Nanobody substitutions against a Pseudomonas terpene synthase

The site on this Pseudomonas terpene synthase is a helical surface where leucines and aromatic rings lie among glutamates, arginines and neutral polar groups. A binder has to cover the nonpolar parts without leaving the polar ones buried and unpaired. Here the binder is a 117-residue nanobody (VHH). All structures and binding effects below are inferred by computation, not observed in experiments.

Target sequence: MWSNVSSEILFIASDLLGWFCCQDNLTDEDCTDPESLERQLRGIYNHAFTPNTTSRQPLAVGLADIIRRAGRLMSPLWKQRVGEQYLAYLAPCLVTLMHRAQGTQPGVEGYESLWQNAGGFQVCLEFIYLAQNIQLPSAVYYSPAWQELRSLALNLLKSVNDLLSFRMMENPDEDIYNLVTHLRHTQGYSPEQAALEVSHRIDQWARRFMSAQTLLPGRLAASGYDERAQERAMLCAQALHDQWRGNIAWHLMAPRYQSVRFAG

Starting nanobody: QVQLQESGGGLVQPGGSLRLSCAASGFTFRINNMRWYRQAPGEEREFVAFITAILGFTNYADSVKGRFTISRDNGKNTLYLQMNSLKPEDTAVYFCVAEIAFEPWSWGQGTQVTVSS

In silico complex, binder last:
């Protein structure tokens, strides 16, 4: 895995992970003013994705640097897609702040709408194309077939992260976008019952992903895409598969690393 | 239950205009990204337009840029597609799509748009 990726790409990926840790601190700090947070998040977006903007906000400067370095290797279309995914991440950030300021919890309908996008994994997944050095055509990227694979990968990444976070966090019941916590509150499950249900859903989503992955070349061919486009899409689909499968394997090894402390 | 109900389709001459509406219920509309897709007979569903929830940023397929405008009214839980300068190639069933977690995207039943003399 690491032998297939240049050191520049590894540094970009590392910087992105560090950036999200700092971003989470901004949204986790007691900022009780949703309008102020929205202005900050909009400023970060505008500086990173809109030409001829300036900012001294460290998160804005940091994201703009990451996007500039990755964008030099990719394309303006890729940069636009990353911007779209960053905007999708903002909704759960703002809703979380609103609920903390009011001392409330989202309803079931609000939870299901925001859960997939709450961890920023949708932004991270856009960097798989950088790692593969592949530019998916816009029509392929936005196709229902591709978006299904992407959505399933997000479910897998988010849910596995929720299992880890629930086990490792001091106050796991306070994370409103943790699926284990959600099931405990809405179904009355014990922690063990909720974790088993999440594990069951992970199995179902993984099976659906592999089925959709197998069908992808035929669906692209039926839409008129040639063998080269099919092969490039399959490399990206395998990269999605490797990402969520590697995440699952890492969590299975987590008990061996419990003595390692992580900041934030 | 998520429900998406499109309306406003119909028959129009080339160069004409239509405005599609999509009434949404059963989820928190204002925090969901929304999309329009279309499907011509015998073809796969094709991306048309996208609008983000919070900041309202939009993106369009190249084939419709400058002619179509996606918009939303969070007070009415309604998504719109204003289609101007319509061409015969725009003939399709148009679908409203919501990005909702846990499940594949939620799709409406579609509304037929036919552009012909």

Numbering is sequential along each chain and follows no antibody scheme. Each mutant is made from, and compared with, the best design so far, called the reference. The starting nanobody is the first reference.

1. L55I, in the nanobody's CDR2 loop, comes out behind in the prediction. The leucine rests against target E38, whereas the mutant cannot be placed reliably on the target. Isoleucine has the same volume but branches next to the backbone, so shape may be the difficulty. L55 stays.

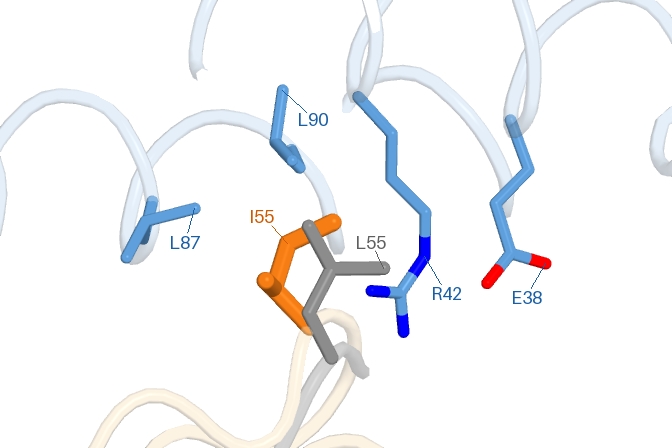
L55I near target E38, R42, L87 and L90, with the old side chain in gray, the new one in orange and target residues in blue. Dashes in these pictures mark polar contacts in a single prediction; a bond that most other predictions lack is treated as absent in the text.

2. L55V with W105R, in CDR3, scores below the reference and is dropped. In the reference, L55 meets target E38 and W105 lies against target Q147; the mutant's position is uncertain. Valine shortens one side chain and arginine replaces a broad ring with a flexible charge, and either could account for the loss.

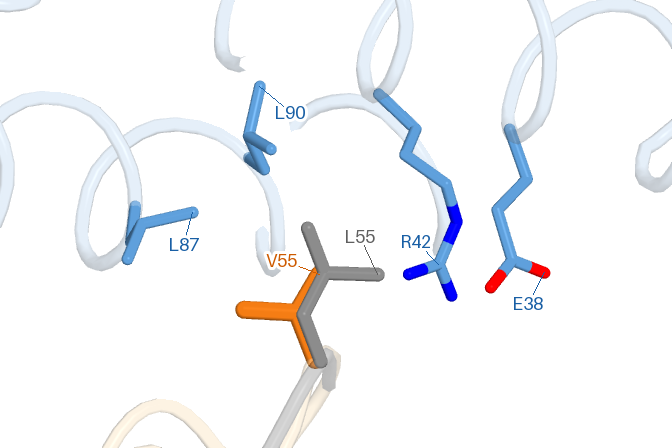
L55V, laid onto the reference pose, beside target E38, R42, L87 and L90.

3. With R35Y, in CDR1, the modelled interaction gets weaker. The arginine only grazes target Y142, and no dependable arrangement emerges for the mutant, so the contacts do not explain the result. R35 is kept.

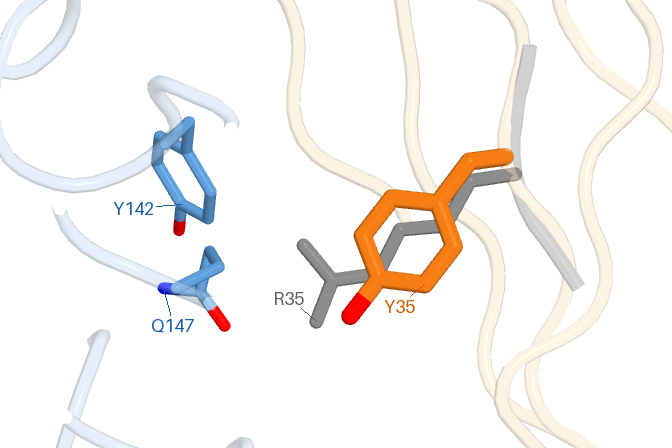
R35Y with target Y142 and Q147.

4. T52I, in CDR2, comes out ahead in the prediction. Threonine touches target L87, while isoleucine reaches both L87 and E84, and nanobody framework R45 gains contact with target P144. Exchanging a hydroxyl for more hydrocarbon plausibly gives better cover of the leucine and the nonpolar stem of the glutamate. This mutant becomes the reference.

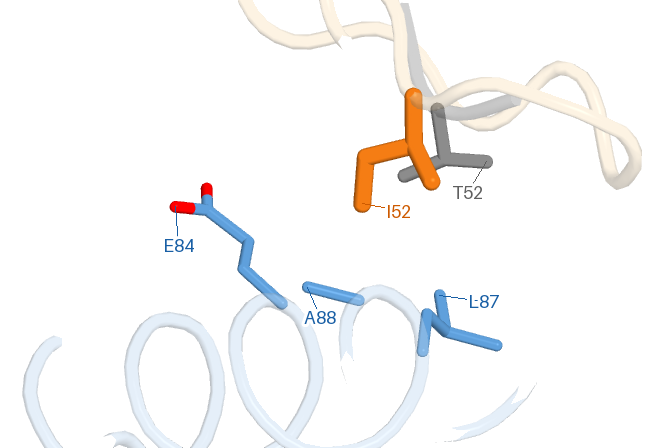
T52I beside target E84, L87 and A88.

5. N59D, in CDR2, scores far below the reference. The asparagine hydrogen-bonds to target Q80, E84 and Y142, but the mutant has no trustworthy placement. Aspartate keeps the shape while losing the amide's hydrogen-bond donor, and it would bring a negative charge next to target E84, a likely source of the penalty. N59 remains.

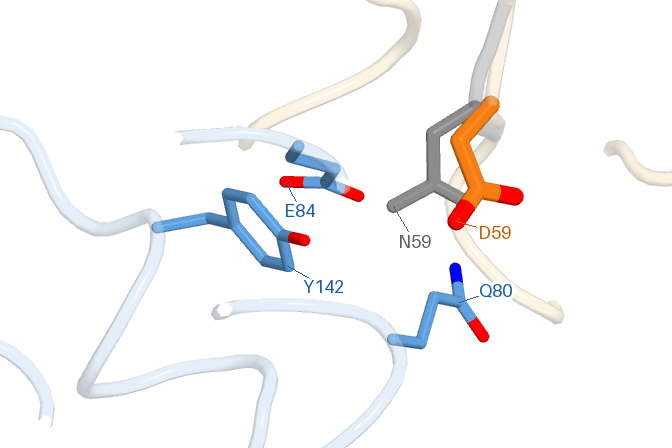
N59D, overlaid on the reference pose, with target Q80, E84 and Y142.

6. The CDR2 pair F50Y and F57I comes out far behind in the prediction and is discarded. In the reference, F50 brushes target E84 and F57 sits against target L87. The mutant's contacts cannot be read with confidence, and the cost of adding a hydroxyl to one ring cannot be separated from that of removing the other ring.

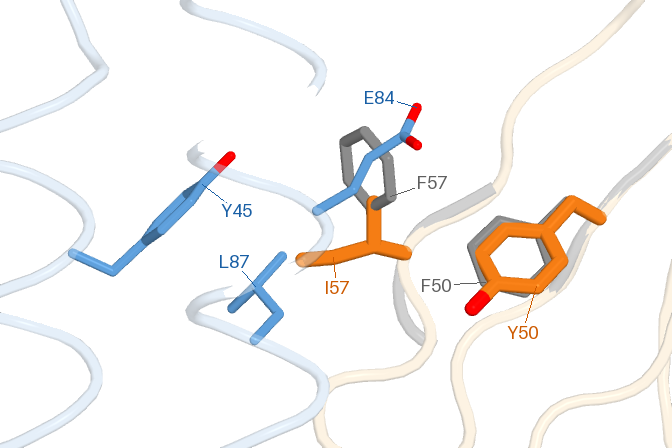
F57I and F50Y, superimposed on the reference pose, near target Y45, E84 and L87.

7. Combining I52L with F102A, in CDR3, makes the modelled interaction much weaker. I52 contacts target E84 and L87, while F102 nestles among target Y111, E112, W115, L179 and W205, its backbone hydrogen-bonding to W205. The mutant finds no convincing pose. Removing so well surrounded a ring is the likelier cause, though the leucine may contribute. Neither substitution is kept.

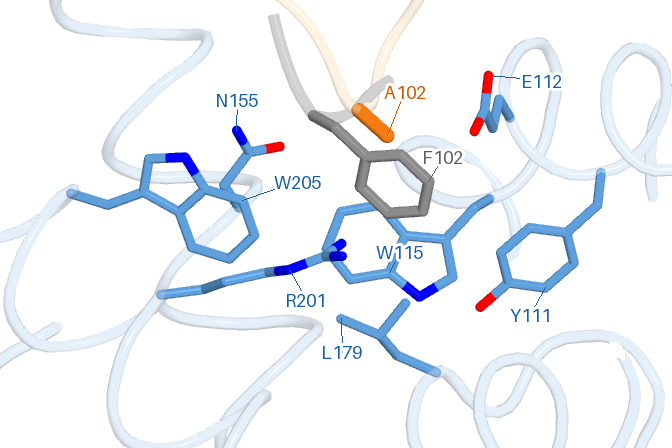
F102A among target Y111, E112, W115, L179 and W205.

8. L55F together with W105F scores far above the reference. L55 contacts target E38, R42 and L90; F55 gives up E38, keeps the others and adds L87 and L94. Neighbouring nanobody I54 also gains target L87 and L90, while framework R45 loses target P144. F105 lies against target Q147, as the tryptophan does. Fuller cover of the leucine patch is an attractive explanation, but neither substitution is tested alone. Both join T52I in the new reference.

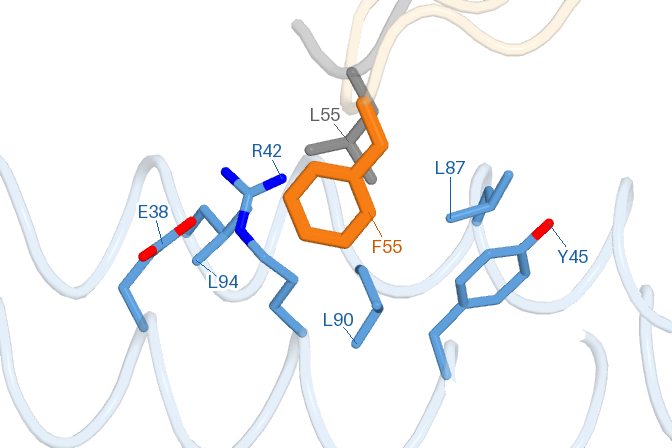
L55F with target E38, R42, Y45, L87, L90 and L94.

9. I52F with N59S falls far behind in the prediction and is set aside. F52 still touches target E84 and L87, but nanobody F50 loses its contact with E84. Serine keeps the hydrogen bonds to target Q80 and E84 and lacks the one to Y142. The ring may crowd its neighbours, the serine may be too short, or both.

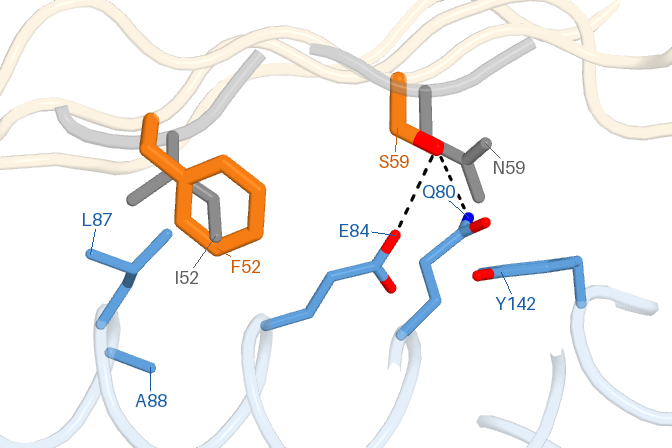
N59S and I52F near target Q80, E84, L87, A88 and Y142.

10. For N32E, in CDR1, the modelled interaction gets weaker. Both side chains hydrogen-bond to target S113, so the cost may lie elsewhere. Nanobody I31 loses target S113, and A101 loses its backbone hydrogen bond to the backbone of target E112. New contacts, from A101 to target Q116 and from nanobody P104 to target L152, apparently do not compensate. N32 is retained.

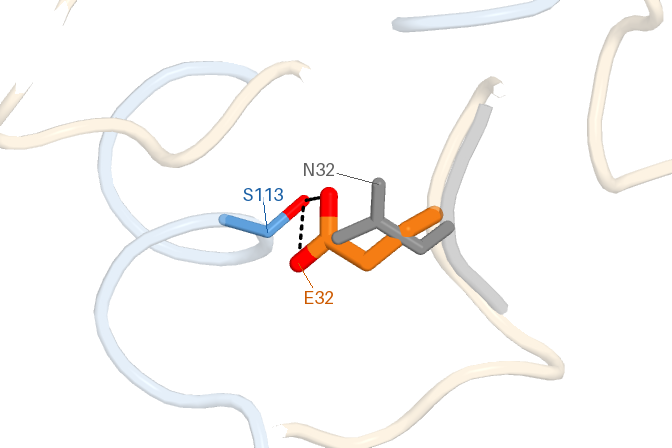
N32E beside target S113.

11. I31N, in CDR1, scores far below the reference. Isoleucine spans target G110, S113 and L114, while asparagine meets only G110. The nanobody shifts: its R35 loses a hydrogen bond to target Q147, and its Y37 loses both a hydrogen bond to the target Y142 backbone and contact with P144. Nanobody T28 now touches target E109, and F47 touches target Q80 and E84. The nonpolar side chain seems to help hold the whole pose, and I31 stays.

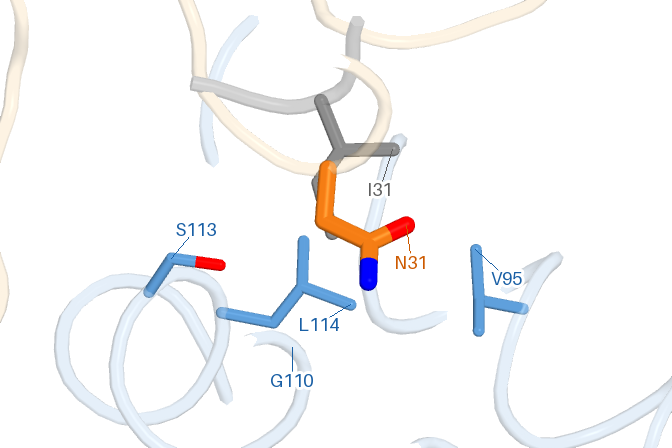
I31N with target V95, G110, S113 and L114.

12. N33G, in CDR1, paired with N59H comes out behind in the prediction. N33 skims target A88, and glycine makes no consistent contact. Histidine keeps the hydrogen bond to target Q80 and leans on Y142, but the bonds to E84 and Y142 are gone. Nanobody I31 also loses target G110. The thinner polar network could explain the result, as could a looser CDR1. The reference is unchanged.

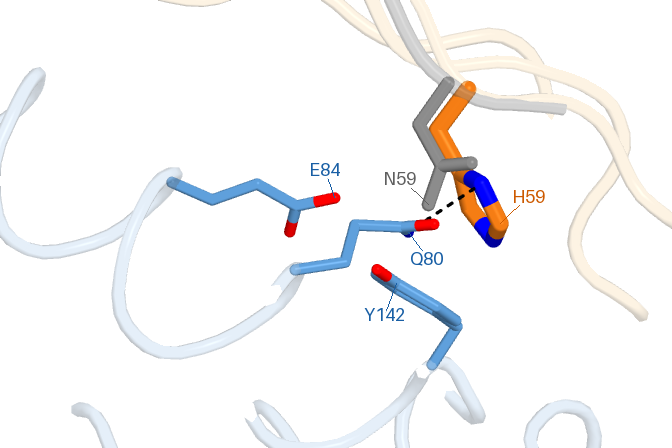
N59H beside target Q80, E84 and Y142.

13. With A101G, in CDR3, the modelled interaction gets stronger. Glycine preserves the backbone-to-backbone hydrogen bond with target E112 but gives up alanine's packing against E112 and W115, and nanobody F102 loses target Y111. These losses do not explain a gain; perhaps glycine lets the loop adopt a less strained conformation. A101G is carried into the reference.

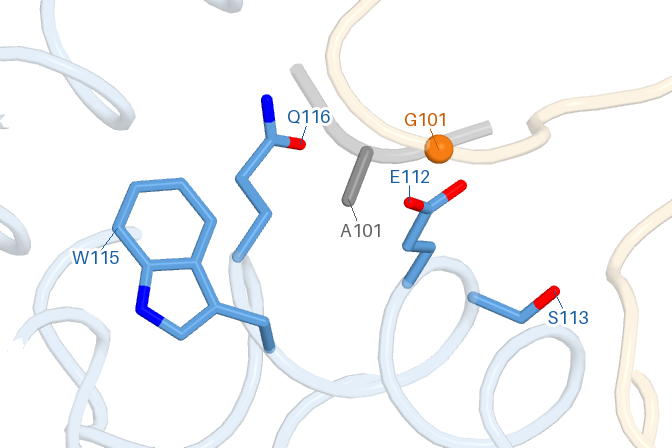
A101G near target E112, S113, W115 and Q116.

14. G26N, in CDR1, with E103Q, in CDR3, scores far below the reference and is not kept. Position 26 only grazes target E109 in either form. E103 forms a salt bridge with target R208, whereas neutral glutamine has no stable partner. G101 loses its backbone bond to target E112, and I54 loses target L87 and L90. In exchange, nanobody R35, G101 and F102 gain contacts with target Q147, N155 and Y111, respectively. The lost charge pair is the leading suspect, although this mutant does not isolate it.

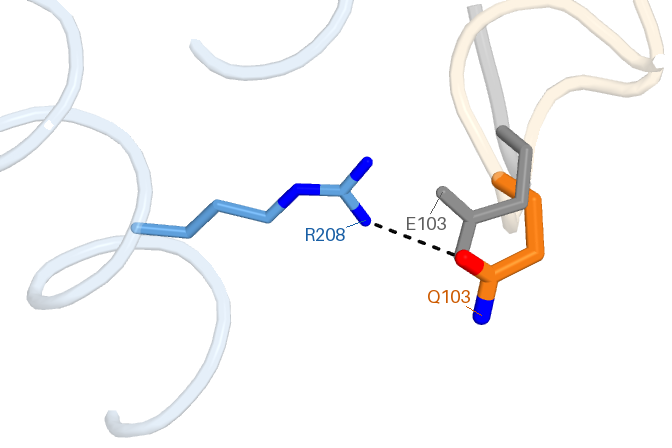
E103Q with target R208.

15. F55T combined with N59D comes out far behind in the prediction and is discarded. Where phenylalanine covers target R42, L87, L90 and L94, threonine scarcely reaches L87, and nanobody I54 loses L87 and L90. Aspartate keeps only the hydrogen bond to target Q80 and places its charge close to E84. This supports the repulsion proposed for N59D alone, and the uncovered leucines probably add to the cost.

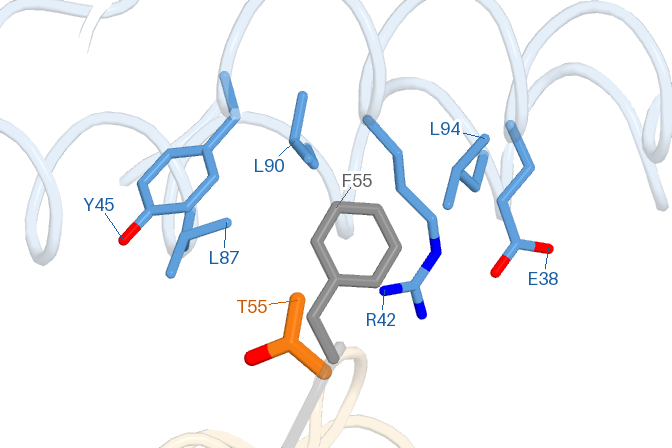
F55T beside target E38, R42, Y45, L87, L90 and L94.

The best design overall is mutant 13, which carries T52I, L55F, A101G and W105F. It comes out far ahead of the starting nanobody in the prediction, and its interface is modelled with confidence.

Final nanobody: QVQLQESGGGLVQPGGSLRLSCAASGFTFRINNMRWYRQAPGEEREFVAFIIAIFGFTNYADSVKGRFTISRDNGKNTLYLQMNSLKPEDTAVYFCVAEIGFEPFSWGQGTQVTVSS

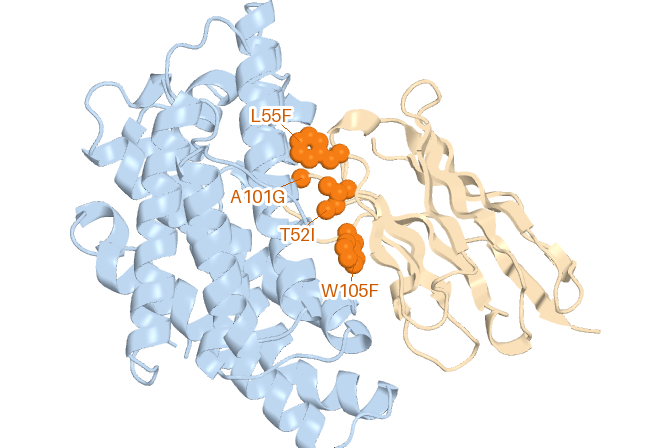
The whole final complex, with the target in pale blue, the nanobody in pale orange and side chains that differ from the start as orange spheres.

Against this target, the predictions favor a nonpolar CDR2 face, with I52, I54, F55 and F57 covering the patch around target L87, L90 and L94. Isoleucine suits position 52, and every mutant with a side chain branched next to the backbone at position 55 falls behind. The favored design also sets nonpolar I31 against target L114, the F102 ring among target W115, L179 and W205, and F105 against target Q147, with glycine at nanobody position 101. Framework Y37, F47 and W107 cover the region of target Y142 and P144. The support for F55, F57, F102 and F105 comes from paired substitutions, so their individual shares are uncertain.

At the polar positions, the predictions favor a neutral amide at nanobody 59, bonding to target Q80, E84 and Y142, along with N32 facing target S113, R35 facing target Q147 and probably an acid at 103 facing target R208. They argue against a negative charge beside target E84, a polar replacement for I31, and small side chains in place of the rings at nanobody positions 55 and 102.